User: What is the target, and where does the binder sit on it?

Expert: It is a 2-hydroxy-6-oxononadienedioate/2-hydroxy-6-oxononatrienedioate hydrolase from Clostridia, possibly a single domain of it. The site consists mainly of strands near its N-terminus and the neighboring loops.

User: The target sequence is: MTIPVDKFVNFQGSMIHYLICGAENPGGWVILLHGKRFSAKDWQESSLLDQLEKENHKVLALDLPGYGLSEKLSTEKNFEDFIFEFSKQLTLPAFHLIGPSFSGEISLKFAIKYPELLLSLTLIDSINVDQYEKQLNEIAAKTLIVWGKEDQIAPYNYALLLKDKIPNSQLLTFDHLGHTCYFDDMATFSQNILLFLR

The starting design, an 89-residue minibinder, is: MSLNREIRRFLQIRFVRIAFRLPRKMRRDSGGDDDDESSVERFIEFLRNNPQFLEKFKRFIAKGGEVSLEEFRDISDSDLMKLMEFLKK

A model of the two together, with the target as the first chain:
């Protein structure tokens, strides 16, 4: 069992925290974002980090600015632009991006704006998807769409819209789960993530 | 006498947070905040009395504010308890 390492960096005057674990010479990097009521620590309390490491990934679970142990940014900046600049500051190669809920919207916007940095995209119970309908076909990254069919915050029809419009996409559904489906059935979620990232 | 992993992590994070903000507090750009000057002087005195934490602080500054909590592996529970006493005040 791997214990992820707490890291702190100075990002343009703000202290940013992330958890890091995984292979020294990885096949690929995975950036895990978190939902609004969560933080990087919640991924640590799941089995996913250990499983990703066993599959030869390097994993970075990020506390977004103003969440978890990260400070708010001192300047106004969109989170997708923050992720781009943060990844350059750490000299990260292209990576897999996994984002639930409000981080699903962030991940979607990142995929539209910075497609060259993505090895793949995973969108989980993402909010505000309908606002991007005309841009979804621009997403070139292979995409996993993960949704609880009983989600009352991010309606299931958003998953159907994503699947219809994103050219290279797959859909994983949980018939009886809602907005936290990925944590509520971590076993099914993690098995599908590992297969998808291969 | 030994500290559990979660308490050790909490104390290390508190040290990092103080260390991160210290250079900002030492700059006099926003005028004289007496509470900031007192807290800076108190922390500097803590560092003088605790060379192992002083070395961590110096390394943190030299790296531009980058730190891994693994770097605190060699800080004993006894020394972390001294930090805990400092934080209580």
């Amino acid at each position: 069992m791997t214990i992820p390492v707490d890291k702190f960096v100075n990002f343009q005057g703000s202290m940013i925290h992330y958890l890091i674990c995984g292979a020294e010479n990885p096949g690929g990097w995975v950036i895990l974002l978190h939902g609004k009521r969560f933080s990087a620590k919640d991924w640590q309390e799941s089995s996913l980090l250990d499983q990703l490491e066993k599959e030869n990934h390097k994993v970075l679970a990020l506390d977004l600015p103003g969440y978890g142990l990260s400070e708010k940014l001192s300047t106004e900046k969109n989170f997708e632009d923050f992720i781009f600049e943060f990844s350059k500051q750490l000299t990260l190669p292209a990576f897999h991006l996994i984002g639930p809920s409000f981080s699903g919207e962030i991940s979607l916007k990142f995929a539209i704006k910075y497609p060259e940095l993505l090895l793949s995209l995973t969108l989980i119970d993402s909010i505000n998807v309908d606002q991007y309908e005309k841009q979804l076909n621009e997403i070139a990254a292979k995409t996993l769409i993960v949704w609880g069919k009983e989600d009352q915050i991010a309606p299931y029809n958003y998953a159907l819209l994503l699947k219809d419009k994103i050219p290279n996409s797959q859909l994983l559904t949980f018939d009886h789960l809602g907005h936290t489906c990925y944590f509520d059935d971590m076993a099914t979620f993690s098995q599908n993530i590992l297969l998808f990232l291969r | 006498m030994s500290l559990n992993r979660e308490i050790r992590r909490f104390l290390q994070i508190r040290f990092v947070r103080i260390a991160f903000r210290l250079p900002r507090k030492m700059r006099r750009d926003s005028g004289g905040d007496d509470d900031d000057e007192s807290s800076v002087e108190r922390f500097i005195e803590f560092l003088r009395n605790n060379p192992q934490f002083l070395e961590k602080f110096k390394r943190f500054i030299a790296k531009g504010g980058e730190v891994s909590l693994e770097e605190f592996r060699d800080i004993s529970d006894s020394d972390l308890m001294k930090l805990m006493e400092f934080l209580k005040k």

How do they meet?

Expert: The binder's first helix lies across target F8 and M15, with arginines reaching target D6 and E71. Binder residues 66 to 70, a short strand leading into the fourth helix, run alongside target V5 to V9. All structures and binding effects here are computed estimates, with no experimental test behind them.

User: The first candidate is V16F+R21S. In the binder's first helix, V16 rests on target F8 and R21 forms a salt bridge with target E71. What happens?

Expert: The pair is predicted to weaken binding greatly, and no reliable pose emerges. Phenylalanine may crowd target F8, while serine cannot keep the salt bridge. Either could be responsible.

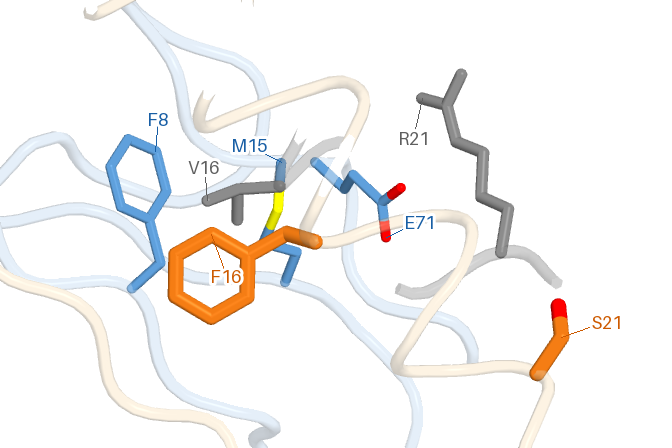
V16F+R21S near target F8, M15 and E71, with old side chains in gray, new ones in orange and target residues in blue. Dashes in these pictures mark polar contacts in a single prediction; the discussion ignores those that don't recur across predictions.

User: What about R9E+E70Q? Binder R9 packs and pairs with target D6, close to the positive target K41, and binder E70 touches target V5.

Expert: The calculation strongly disfavors it, leaving the placement uncertain. Glutamate might suit target K41, but it probably turns the attraction to target D6 into repulsion.

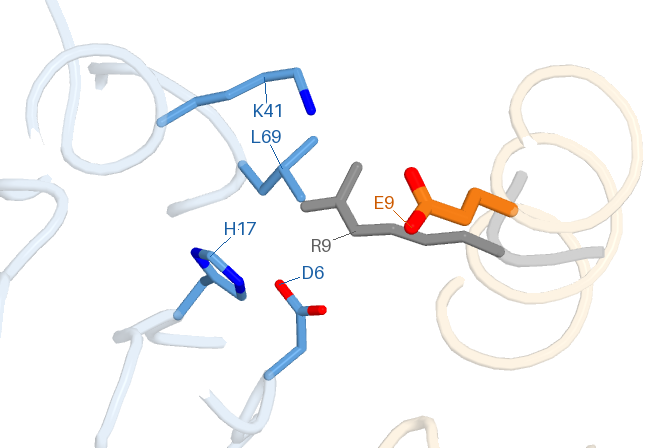
R9E with target D6, H17, K41 and L69.

User: And R9E+S68V, where S68 in the binder's strand lies against target K7?

Expert: This too is predicted to be very harmful, with no dependable pose. The shared charge reversal is the likeliest cause in both candidates, although R9E never appears alone.

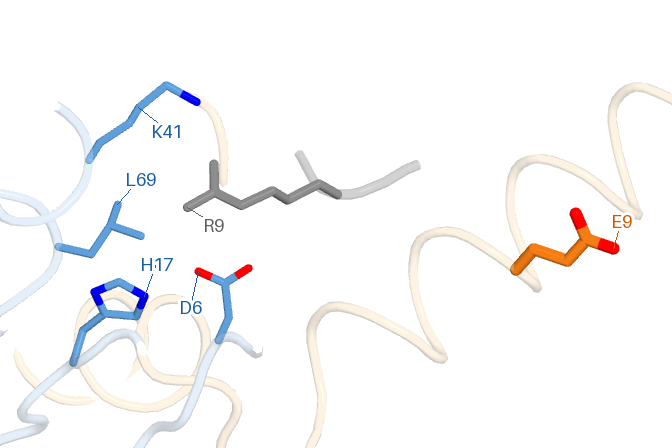
R9E overlaid on the earlier design's pose, with target D6, H17, K41 and L69.

User: How does R21H+V67Q+S68Y fare? Binder R21 pairs with target E71 and binder S68 meets target K7. Between backbones, binder V67 hydrogen-bonds to target F8, which it also packs against.

Expert: Predicted binding is severely impaired, and the model cannot settle on a complex. Glutamine replaces a strand-friendly, nonpolar side chain with a polar one, and histidine is shorter than arginine and usually uncharged. Both plausibly matter, as may the tyrosine's bulk.

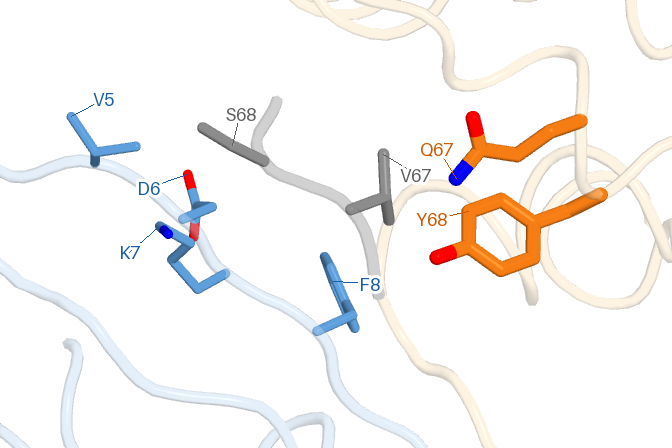
V67Q and S68Y overlaid on the earlier design's pose, beside target V5, D6, K7 and F8.

User: Consider I13V+S68A. Binder I13, in the first helix, sits against target F8 and L69, and binder S68 against target K7.

Expert: It is predicted to weaken binding. Valine keeps both partners, but alanine only grazes target V5, D6 and K7. Elsewhere, binder R9 stops packing on target D6 and binder R24 loses its salt bridge to target E71. The smaller side chains may let the binder shift.

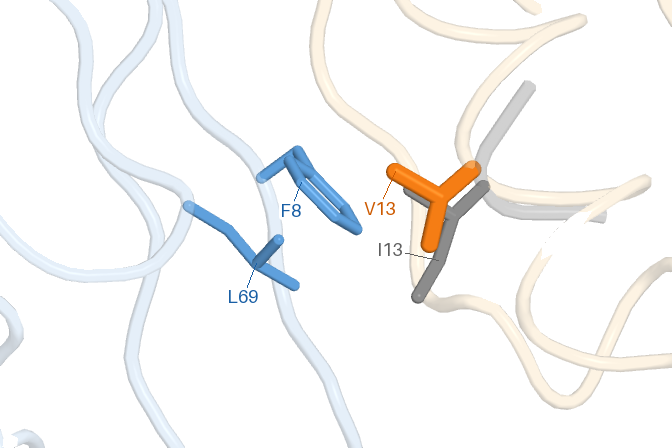
I13V with target F8 and L69.

User: What of R42A+R48K+E66D? The two arginines, in the binder's second helix, make no lasting target contact, while E66 in its strand leans on target V9.

Expert: The combination is heavily disfavored by the calculation and yields no trustworthy pose. Aspartate is shorter and generally suits strands less well than glutamate, though the arginine mutations could also affect the fold.

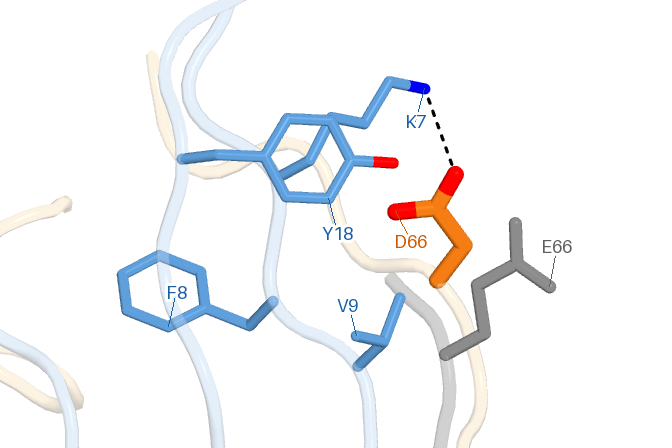
E66D with target K7, F8, V9 and Y18.

User: Take F20K+G64H+G65Y. Binder F20, in the first helix, covers target N10, G13, S14, M15 and E71. The loop glycines both brush target N10, and G65 also skims target F8 and V9.

Expert: Binding is predicted to weaken sharply, with no clear docking position. Lysine lacks the ring's broad packing surface, and large side chains may not fit a loop shaped by glycines.

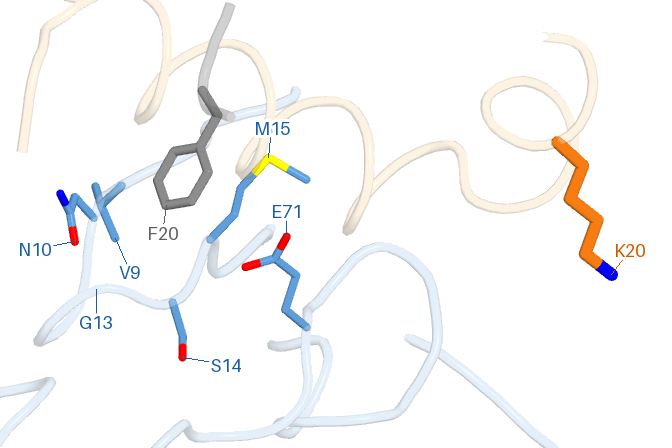
F20K overlaid on the earlier design's pose, with target V9, N10, G13, S14, M15 and E71.

User: How about R5M+V16E+R17M? Binder R5 has only a glancing contact with target I3, binder V16 rests on target F8, and binder R17 lies along target M15.

Expert: The calculation disfavors it by a wide margin, and the pose is unresolved. Putting a charge against the nonpolar ring of target F8 is a plausible cause, but the methionines may contribute.

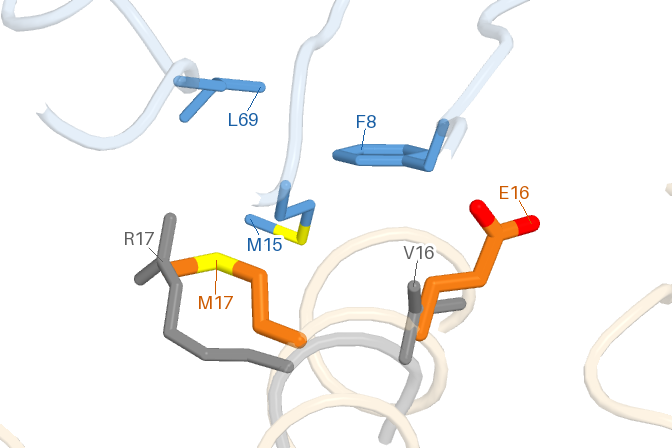
R17M and V16E with target F8, M15 and L69.

User: And R17E+F20L+L69F? Binder R17 contacts target M15, and binder F20 spans the patch around it. Binder L69, in the fourth helix, packs against target D6 and F8 and makes a backbone hydrogen bond with that aspartate.

Expert: These are predicted to impair binding greatly, and no convincing complex forms in the model. Leucine may underfill the space at 20, phenylalanine may overfill it at 69, and glutamate adds negative charge to a helix that faces acidic target residues.

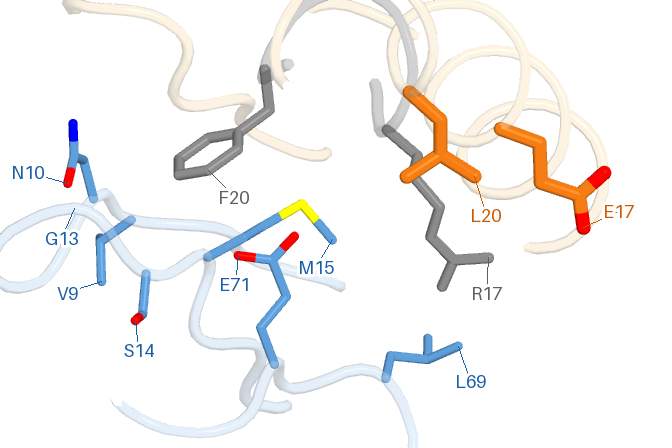
F20L and R17E overlaid on the earlier design's pose, with target V9, N10, G13, S14, M15, L69 and E71.

User: What does E66V+L69F do? Binder E66 touches target V9, and binder L69 meets target D6 and F8.

Expert: It is predicted to be very harmful, again without a reliable placement. Valine normally suits strands, so suspicion falls on the recurring L69F, whose ring could disrupt the backbone pairing. Losing the glutamate may also count.

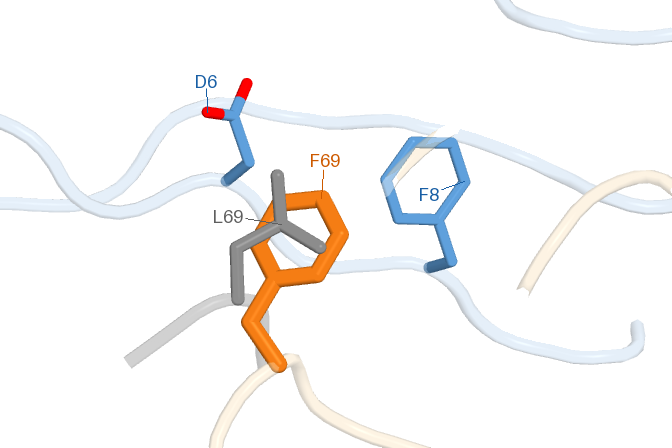
L69F with target D6 and F8.

User: Now R5A+F20Y+E70I. Binder R5 grazes target I3, binder F20 covers the patch around target N10 and M15, and binder E70 contacts target V5.

Expert: Predicted binding weakens drastically, and the binder's position is uncertain. Tyrosine keeps the ring, but its hydroxyl may be hard to accommodate. The other mutations prevent a firm conclusion.

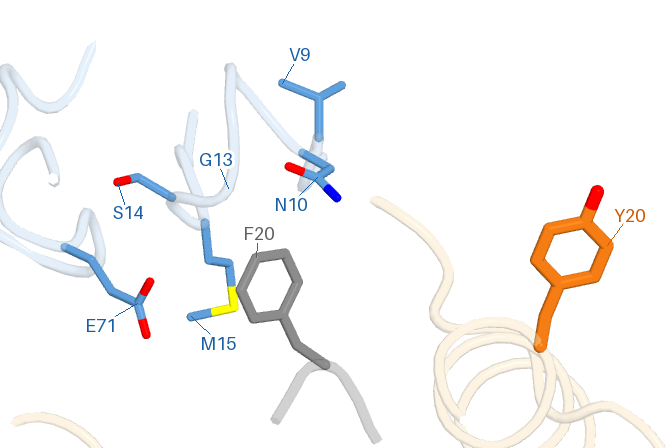
F20Y overlaid on the earlier design's pose, with target V9, N10, G13, S14, M15 and E71.

User: What about I13V+G64N? Binder I13 packs against target F8 and L69, and binder G64 lightly meets target N10.

Expert: It is strongly disfavored by the calculation, with no settled pose. Both candidates containing I13V lose ground, so the extra methyl of isoleucine may matter. The steeper drop here hints that the loop also prefers glycine.

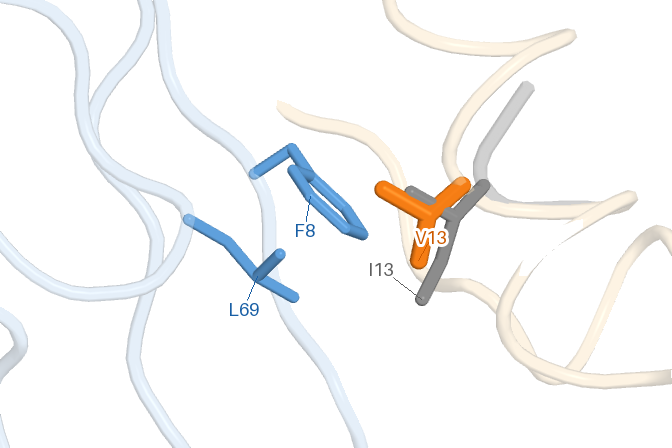
I13V beside target F8 and L69.

User: How does K25Y+E37A do? These sit in the binder's first and second helices, and neither has a steady target contact.

Expert: The pair is predicted to improve binding and becomes the best design so far, so both mutations carry forward. Neither new residue contacts the target steadily, so the interface offers no explanation. An effect on the binder's own fold is possible.

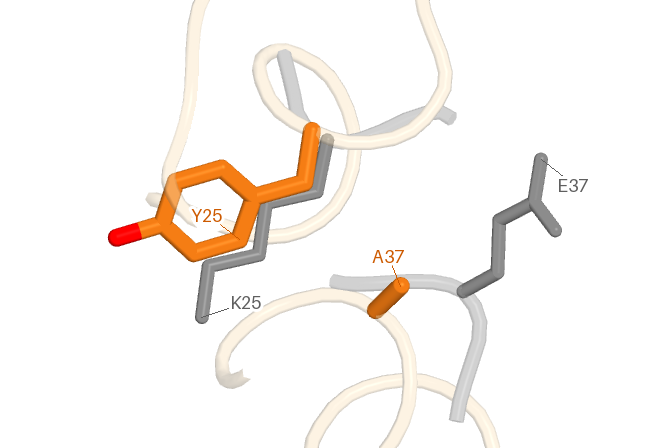
K25Y+E37A, with no target residue near enough to be drawn.

User: On that background, what about V16I+E66M+E70Q? These binder positions touch target F8, V9 and V5, respectively.

Expert: Compared with the best design so far, it is predicted to weaken binding greatly. Each new side chain keeps the same partner, so the contacts do not reveal why. Extra bulk at 16 or the removal of two negative charges could be involved.

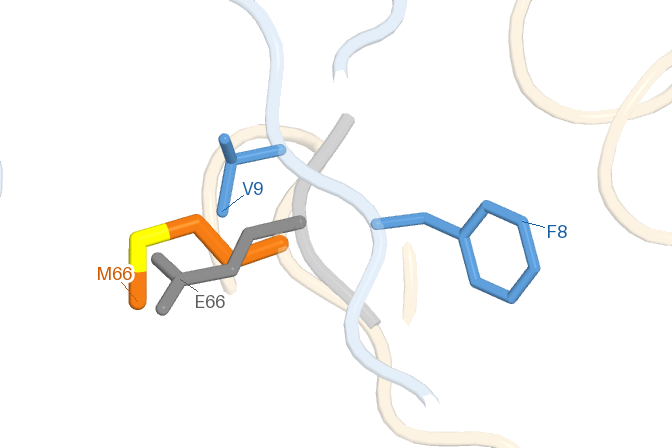
E66M with target F8 and V9.

User: And S2K+P23R+I44E? Binder S2 is in a loop, P23 in the first helix and I44 in the second, all without a lasting target contact.

Expert: This is predicted to strengthen binding, and all three mutations join the best design so far. Binder R23 now packs against target N10, while K2 and E44 still make no steady contact. Binder F20 trades target G13 and S14 for F8 and V9. Removing proline may regularize the helix and let it reseat, though no mutation can be credited alone.

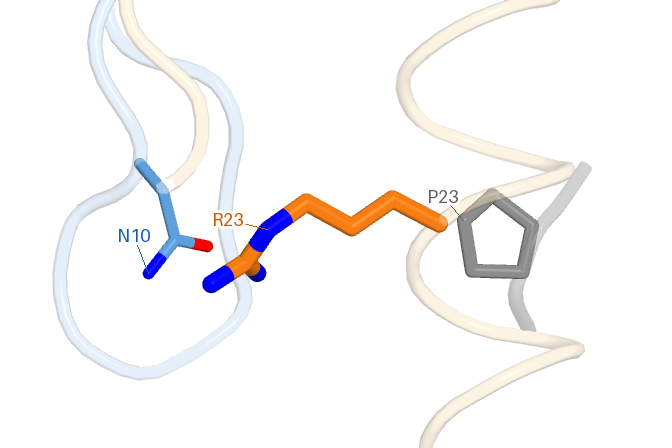
P23R with target N10.

User: What happens with R27L+E70D? Binder R27, in the first helix, has no steady target contact, and binder E70 rests on target V5.

Expert: It is predicted to be harmless but no real help, so the best design so far stays. Leucine does not engage the target and aspartate still meets target V5, suggesting that a shorter acid suffices there.

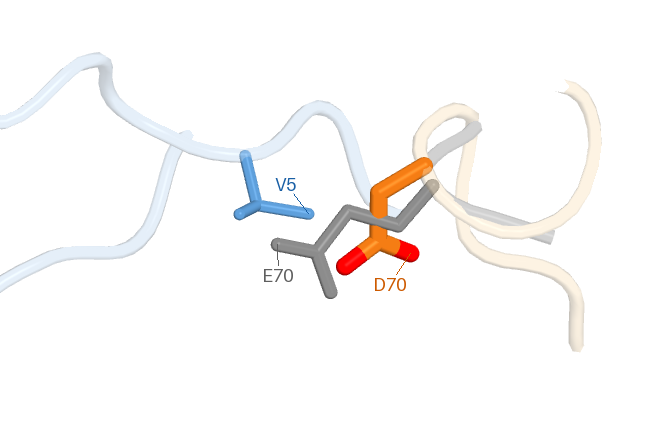
E70D with target V5.

User: Which design comes out best overall?

Expert: The one carrying S2K+P23R+K25Y+E37A+I44E, which has a confidently modeled interface and is predicted to bind far better than the start.

Its sequence is: MKLNREIRRFLQIRFVRIAFRLRRYMRRDSGGDDDDASSVERFEEFLRNNPQFLEKFKRFIAKGGEVSLEEFRDISDSDLMKLMEFLKK

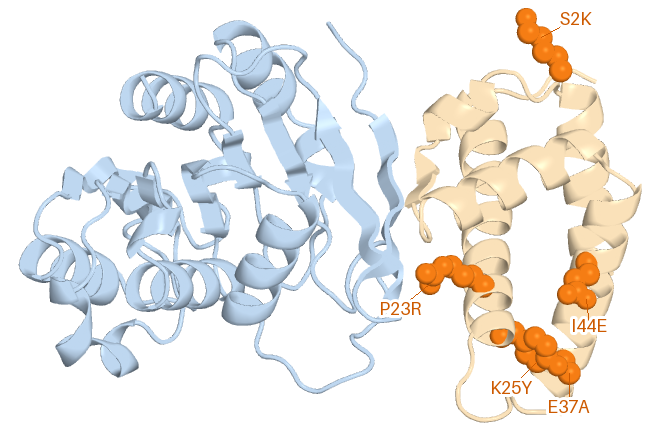
The whole final complex, with the target in pale blue, the binder in pale orange and side chains that differ from the start as orange spheres.

User: So what does this target want from a binder?

Expert: The predictions favor nonpolar packing around target F8, supplied by binder I13, V16, F20, V67 and L69. Beside it, the backbones of binder G65, V67 and L69 hydrogen-bond to target N10, F8 and D6.

Around that center, they favor long, charged side chains. Binder R9 pairs with target D6, and binder E66 with target K7. Binder R24 pairs with target E71 and hydrogen-bonds to the backbone of target G13. Binder R17 and R23 lie against target M15 and N10, binder S68 meets target K7, and either acid appears acceptable at binder position 70.

The calculations disfavor candidates that put an acid opposite target D6, resize or add polarity to the side chains around target F8, or replace the loop glycines. Because the mutations come in groups, each warning is an inference. The predicted gains come from keeping the original contact residues and mutating positions that start outside the interface.